# Side-chain swaps in a nanobody against a Listeria Spo0E-like protein

The target is the Spo0E-like sporulation regulatory protein from Listeria.

Target sequence: MISERQKLLNSIYQQLATVRTHSERYAENVSEKMLNASNKELELILGDVISYQLDYERKMENHPPRRRGDYDYR

Starting nanobody, numbered sequentially along the chain: QVQLVESGGGLVQAGASLRLSCAASGSISDLRILYAGWYRQAPGKQRELVAAIRGFADKTNYADSVKGRFTISRDRAKNMVYLQMNSLKPEDTAVYYCNFYWLRSGILEESWGQGTQVTVSS

A model of the two together, with the target as the first chain:
């Protein structure tokens, strides 16, 4: 049986898979924060990752990057 | 599944105000909204983000075209998200959609509303 914590972790990793394609440093930093995070902290992390990806998509609509990685430190 | 219902749209004159509401409905007692956004789509144009609210501290984000005129807010207890639209312009004419990312027992879900029409005449 998968715990609520494991389901949260899986949800974050699913979102990070997309984020990692363009922001590897950010995704690595998030992964490190998850190691000792409480379930409440994991919920906040998931919301932040969702927002990060959506902010990236908005930037891509207006200012396409010349190469991958231009937004890695955001 | 959670259904989102928008309300508050209509036909108004330029310079008027409207307040949109987005309600999450269903028999779900532990709904946790992580992100909510208002998007709009005018005929022949791509859907664009208008405003978003997220996180524990209710951090907000706005499209440049609406900054200073629109305010997003939410009521966590009622699972409601609002968009206060002031100083409306004809260019704000669009169908407005709300979007939630939320948790059901640790599983991330995304929901969209059906849309509400806002028409601003000059």
């Amino acid at each position: 049986m998968i715990s609520e914590r494991q389901k949260l972790l899986n949800s974050i990793y699913q979102q990070l898979a997309t984020v990692r394609t363009h922001s590897e440093r950010y995704a690595e930093n998030v992964s490190e924060k998850m190691l000792n995070a409480s379930n409440k902290e994991l919920e906040l992390i998931l919301g932040d990752v969702i927002s990060y990806q959506l902010d990236y998509e908005r930037k891509m609509e207006n200012h396409p990057p010349r190469r991958r990685g231009d937004y890695d430190y955001r | 599944q959670v259904q989102l219902v928008e309300s508050g749209g209509g036909l108004v004159q330029a310079g008027a105000s409207l307040r949109l509401s987005c309600a999450a409905s269903g028999s779900i007692s532990d709904l946790r909204i992580l992100y909510a956004g208002w998007y709009r789509q005018a005929p022949g144009k791509q859907r664009e983000l208008v405003a978003a609210i997220r996180g524990f501290a209710d951090k907000t984000n706005y499209a440049d075209s609406v900054k200073g005129r629109f305010t997003i807010s939410r009521d966590r207890a009622k699972n409601m998200v609002y968009l206060q639209m002031n100083s409306l312009k004809p260019e704000d004419t669009a169908v407005y959609y709300c979007n939630f990312y939320w948790l059901r027992s640790g599983i991330l879900e995304e929901s969209w509303g059906q849309g509400t029409q806002v028409t601003v005449s000059s």

All structures and effects described here come from a structure prediction model, and real binding may differ.

## CDR1 and CDR2

The first swap is Y35→W in CDR1. The tyrosine has no assignable contacts, because the starting nanobody cannot be placed reliably on the target. The variant ranks better and becomes the working design. W35 lies against target I50, S51 and L54, where its broad ring probably covers enough nonpolar helix surface to settle the pose.

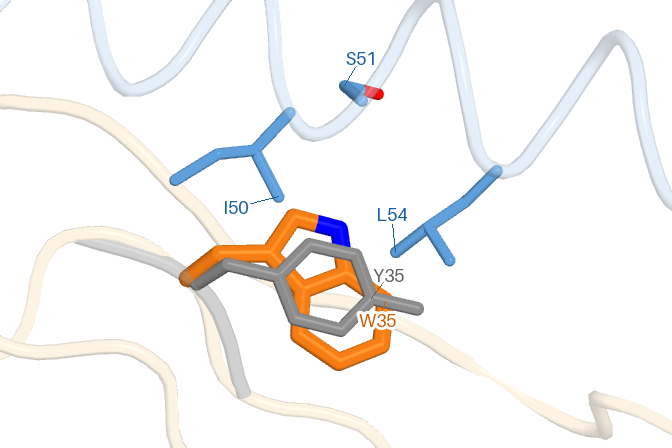
Y35→W beside target I50, S51 and L54, with the old side chain gray, the new one orange and target residues blue. These views use one predicted model apiece and draw its polar contacts as dashes; the text goes by what most predictions agree on, which may be fewer bonds.

A57→R replaces a CDR2 alanine that makes no consistent contact with the target. Predicted affinity decreases, and alanine stays. The pose becomes uncertain, which the contacts do not explain.

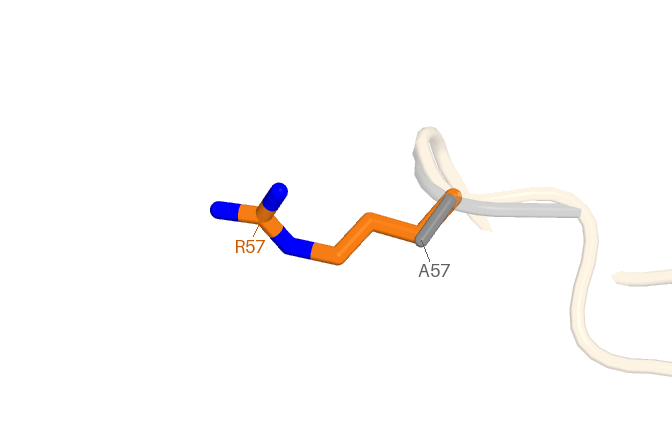
A57→R, overlaid on the earlier pose, with no target residue near enough to draw.

## CDR3 and the neighboring loops

L108→Q alters a CDR3 leucine that rests against target Q15, L46 and I50 while its backbone hydrogen-bonds to S11. This variant ranks worse and is dropped. It has no reliable pose, perhaps because a polar amide is a poor partner for the target's leucine and isoleucine.

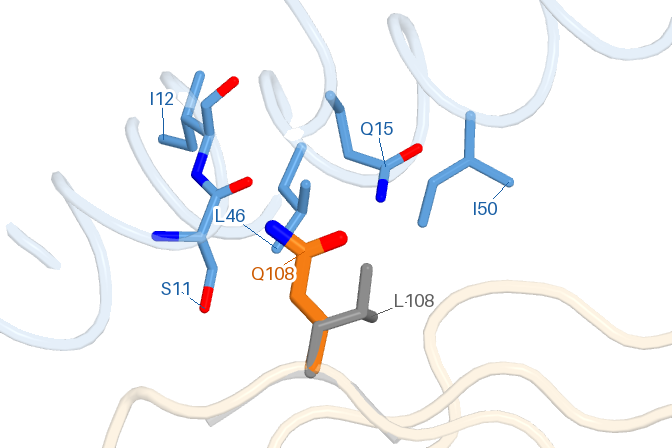
L108→Q, overlaid on the earlier pose, near target S11, Q15, L46 and I50.

R32→N/R54→G/L108→S changes that leucine along with two arginines. R32, in CDR1, forms a salt bridge with target E43; R54, in CDR2, forms one with D48 and hydrogen-bonds to S51. The combination is predicted to be strongly deleterious and is discarded. No dependable pose remains. Two charge pairs and a hydrophobic contact are removed together, so no single swap can be blamed.

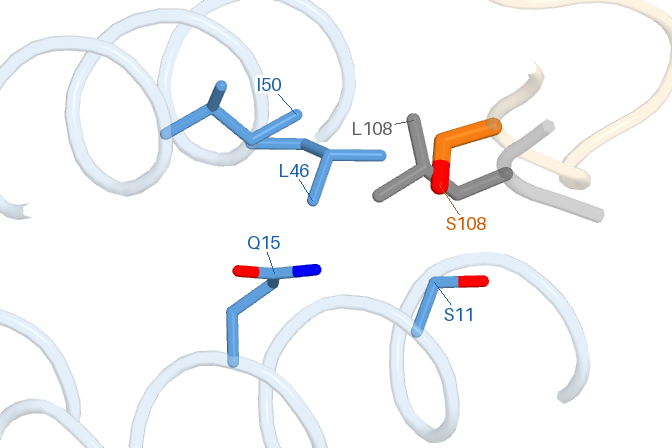
L108→S near target S11, Q15, L46 and I50.

L108→Y puts an aromatic ring in place of the leucine touching target Q15, L46 and I50. Predicted affinity falls, so leucine is retained. The placement is again uncertain. Taken with the glutamine result, this suggests that the site favors a compact aliphatic side chain over a polar or bulky one.

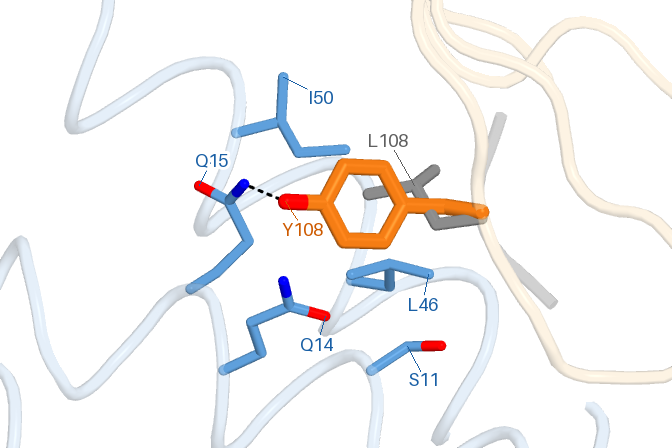
L108→Y near target S11, Q14, Q15, L46 and I50.

L103→M changes another CDR3 leucine, which touches target L8 and E43. The variant ranks far worse and is set aside. Methionine is also hydrophobic, yet the model loses confidence in the pose, so leucine's branched, less flexible shape may matter.

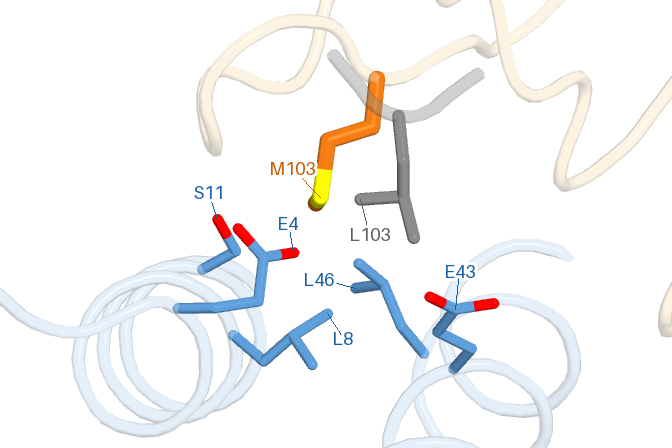
L103→M near target L8, E43 and L46.

## CDR1 and CDR2 along the target's L44–R58 stretch

W35→R/G55→A/R104→N spans all three loops. W35 covers target I50, S51 and L54, G55 only grazes L44, and R104 has no regular partner. The variant ranks better, and all three swaps enter the working design.

R35 still touches target L54 but brings a positive charge close to R58, while A55 and N104 add no contacts. Elsewhere, nanobody Y101 gains contact with target L54, and nanobody R54 loses its hydrogen bond to S51. These mixed changes do not identify the helpful swap.

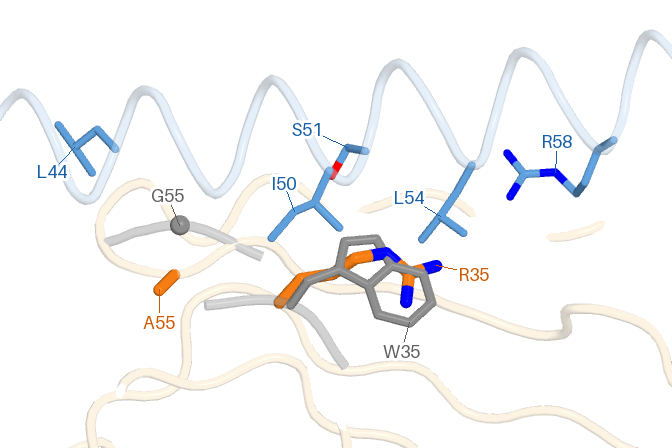
W35→R and G55→A near target L44, I50, S51, L54 and R58.

A57→R is tried on this new background, where the alanine still has no lasting contact. The swap is predicted to be neutral and is not kept. The arginine finds no partner either, which is consistent with its small effect.

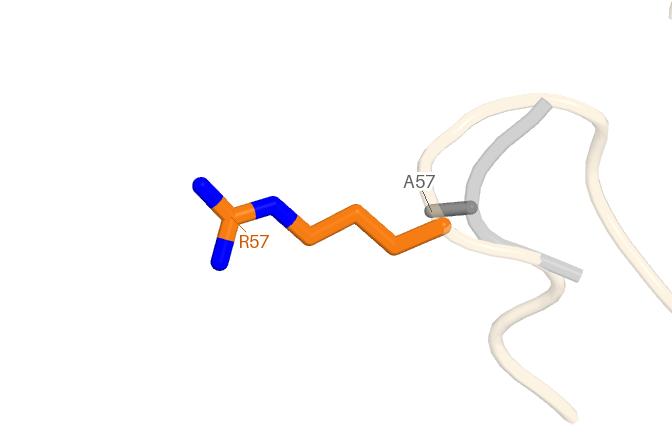
A57→R, with no target residue within drawing range.

R35→W replaces the arginine lying on target L54 near R58. The ranking is about the same, so R35 stays. Tryptophan regains target I50 and S51, and nanobody R54 settles against D48, but nanobody L34 and Y101 lose their contacts with E43 and L54, respectively. These changes may cancel. The tie also suggests that the earlier triple variant owed its gain to A55, N104 or both.

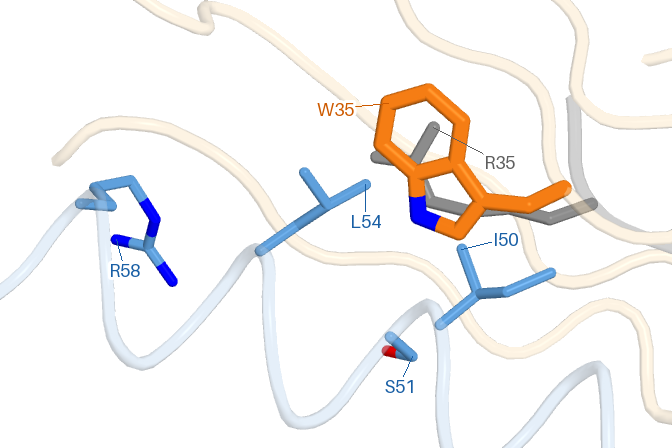
R35→W near target I50, S51, L54 and R58.

F56→L shrinks a CDR2 side chain that leans on target L44. Predicted affinity increases, and the swap is carried forward. Leucine keeps the L44 contact, while nanobody R32 now lies against target E43. The smaller hydrophobic group may let the neighboring loops seat more closely.

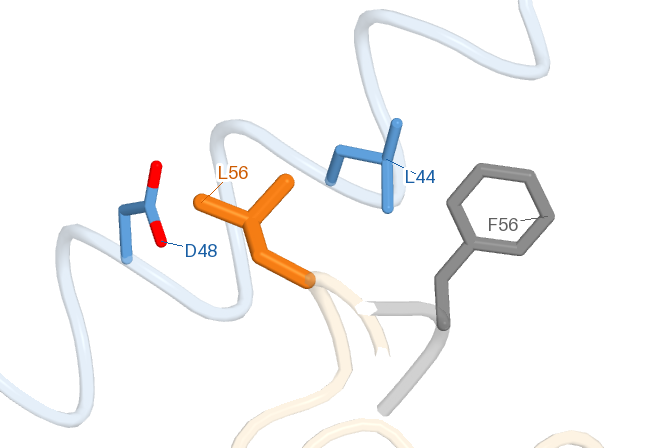
F56→L near target L44 and D48, with the old nanobody overlaid on the new pose.

## The hydrophobic center and its edges

L34→I/I107→T/L108→G alters three aliphatic residues. L34, in CDR1, touches target L46; I107, in CDR3, touches K7; and L108 meets Q15, L46 and I50. The variant ranks much worse and is abandoned. It cannot be positioned with confidence. Deleting the L108 side chain is a plausible cause, given the other results there, but the three effects cannot be separated.

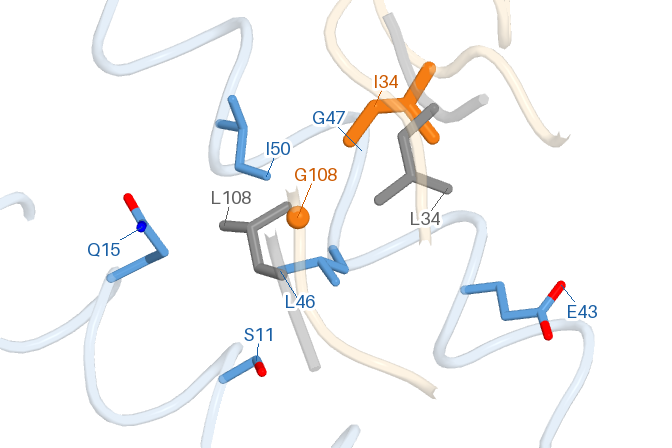
L34→I and L108→G near target Q15, E43, L46 and I50.

L103→K introduces a positive charge where leucine contacts target L8 and E43. Predicted affinity drops sharply, and the working design is unchanged. Although lysine could in principle pair with E43, no reliable pose emerges. Like methionine, it is long and unbranched, which supports the inference that this site depends on leucine's shape.

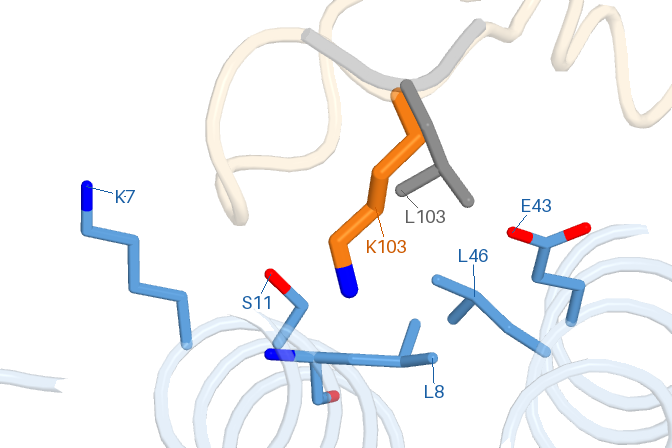
L103→K, overlaid on the earlier pose, near target L8, E43 and L46.

Y101→S removes a CDR3 ring that lies across target I50 and L54. The swap is predicted to be highly deleterious, so tyrosine remains. The pose is now doubtful, probably because serine is too short and polar to cover these two hydrophobic residues.

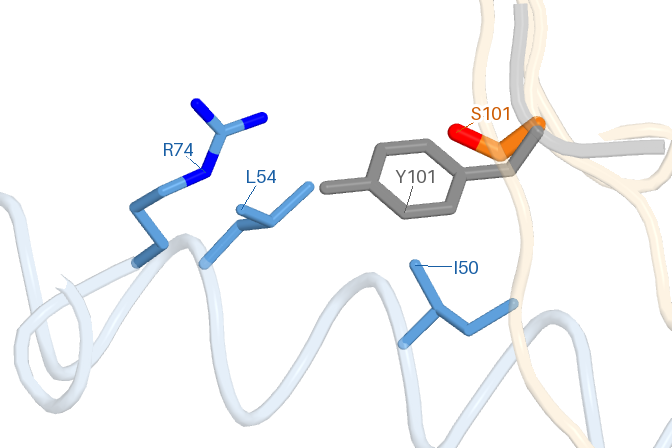
Y101→S, overlaid on the earlier pose, near target I50, L54 and R74.

L34→S changes only the CDR1 leucine that touches target L46. This variant ranks far worse and is not adopted. The nanobody takes a different pose, with S34 against target G47 and hydrogen-bonded to S51. The new polar contact apparently cannot replace the hydrophobic anchor.

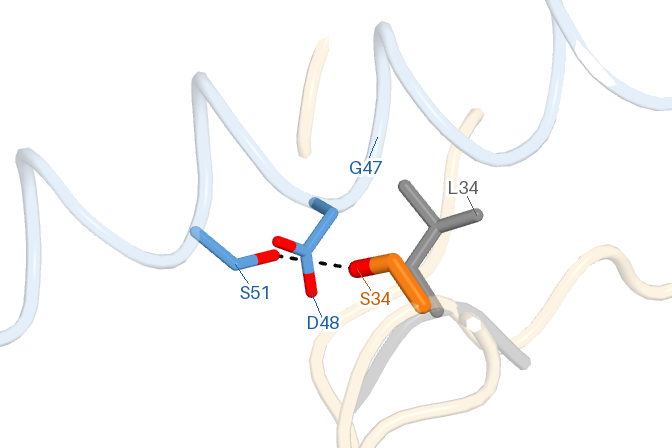
L34→S near target G47, D48 and S51, with the old nanobody overlaid on the new pose.

R35→W is tested again, now with L56 present; the arginine still touches target L54 close to R58. Predicted affinity increases, and W35 joins the working design. The ring covers target I50, S51 and L54 and removes the like-charge pairing. This time nanobody Y101 keeps its L54 contact, which may explain why a previously neutral swap helps.

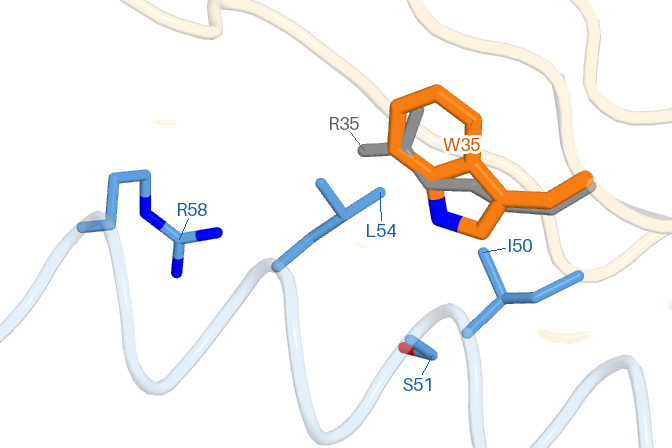
R35→W beside target I50, S51, L54 and R58.

## The CDR3 backbone and the CDR2 rim

G106→S adds a side chain to a CDR3 glycine whose backbone hydrogen-bonds to target S11 and to the backbone of L8. The variant ranks worse, so glycine is kept. Serine hydrogen-bonds to target E4 and touches E4, K7 and L8, and nanobody N61 gains a hydrogen bond to target D55. However, both original backbone bonds disappear, suggesting that glycine lets the loop approach the helix more closely.

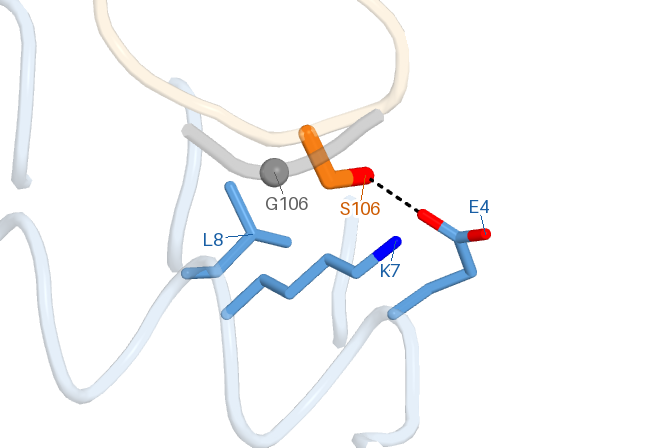
G106→S near target E4, K7 and L8.

R54→N/A57→R/N61→F reworks CDR2. R54 forms a salt bridge with target D48 and touches S51, while A57 and N61 only brush L44 and R58, respectively. The combination is predicted to be beneficial and becomes the working design.

N54 hydrogen-bonds to target D48 and S51, R57 lies along L44 and takes over the D48 salt bridge, and F61 rests against R58. Alone, A57→R was predicted to be deleterious or neutral, so shortening residue 54 may be what opens D48 to it. No variant isolates the individual contributions on this background.

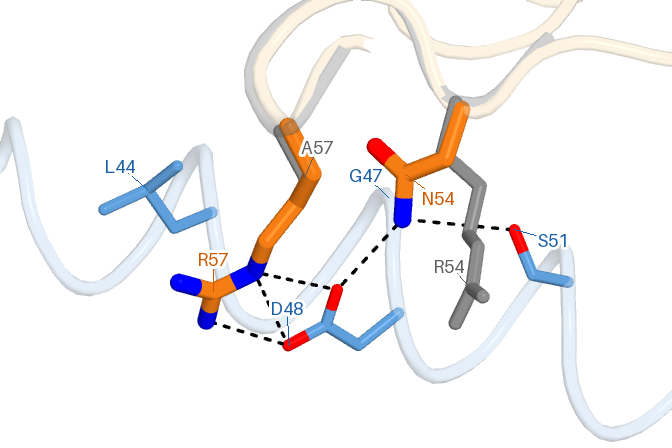
R54→N and A57→R near target L44, D48 and S51.

## What this target wants from a binder

The best design carries Y35→W/R54→N/G55→A/F56→L/A57→R/N61→F/R104→N. It ranks far better than the start and has a confidently predicted interface.

Final sequence: QVQLVESGGGLVQAGASLRLSCAASGSISDLRILWAGWYRQAPGKQRELVAAINALRDKTFYADSVKGRFTISRDRAKNMVYLQMNSLKPEDTAVYYCNFYWLNSGILEESWGQGTQVTVSS

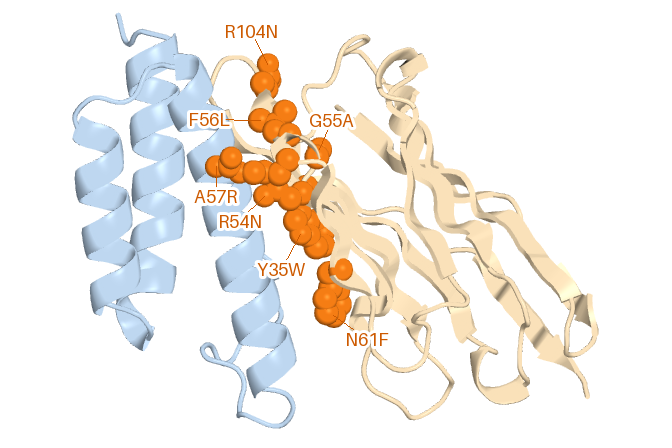
The final complex, with the target pale blue, the nanobody pale orange and side chains that differ from the start as orange spheres.

The predictions favor hydrophobic coverage of target L46, I50 and L54. Nanobody leucines 34 and 108 meet L46 and I50, while the aromatic W35 and Y101 cover I50 and L54. Against the other target helix, CDR3 does best with leucine at 103 beside L8 and glycine at 106, whose backbone bonds to L8 and S11. Nanobody I107 adds a contact with K7.

Around this center, the favored design answers the target's acidic residues with R32 at E43 and R57 at D48, supported by hydrogen bonds from N54 to D48 and S51. Leucine is preferred to phenylalanine at 56, beside target L44, and F61 is accommodated against target R58.

The predictions argue against serine at nanobody positions 34, 101 and 106, long unbranched side chains at 103, and polar or bulky replacements at 108. New hydrogen bonds do not appear to repay the loss of a hydrophobic anchor or a close backbone fit, and swaps at 35 and 57 need to be judged together with their neighbors.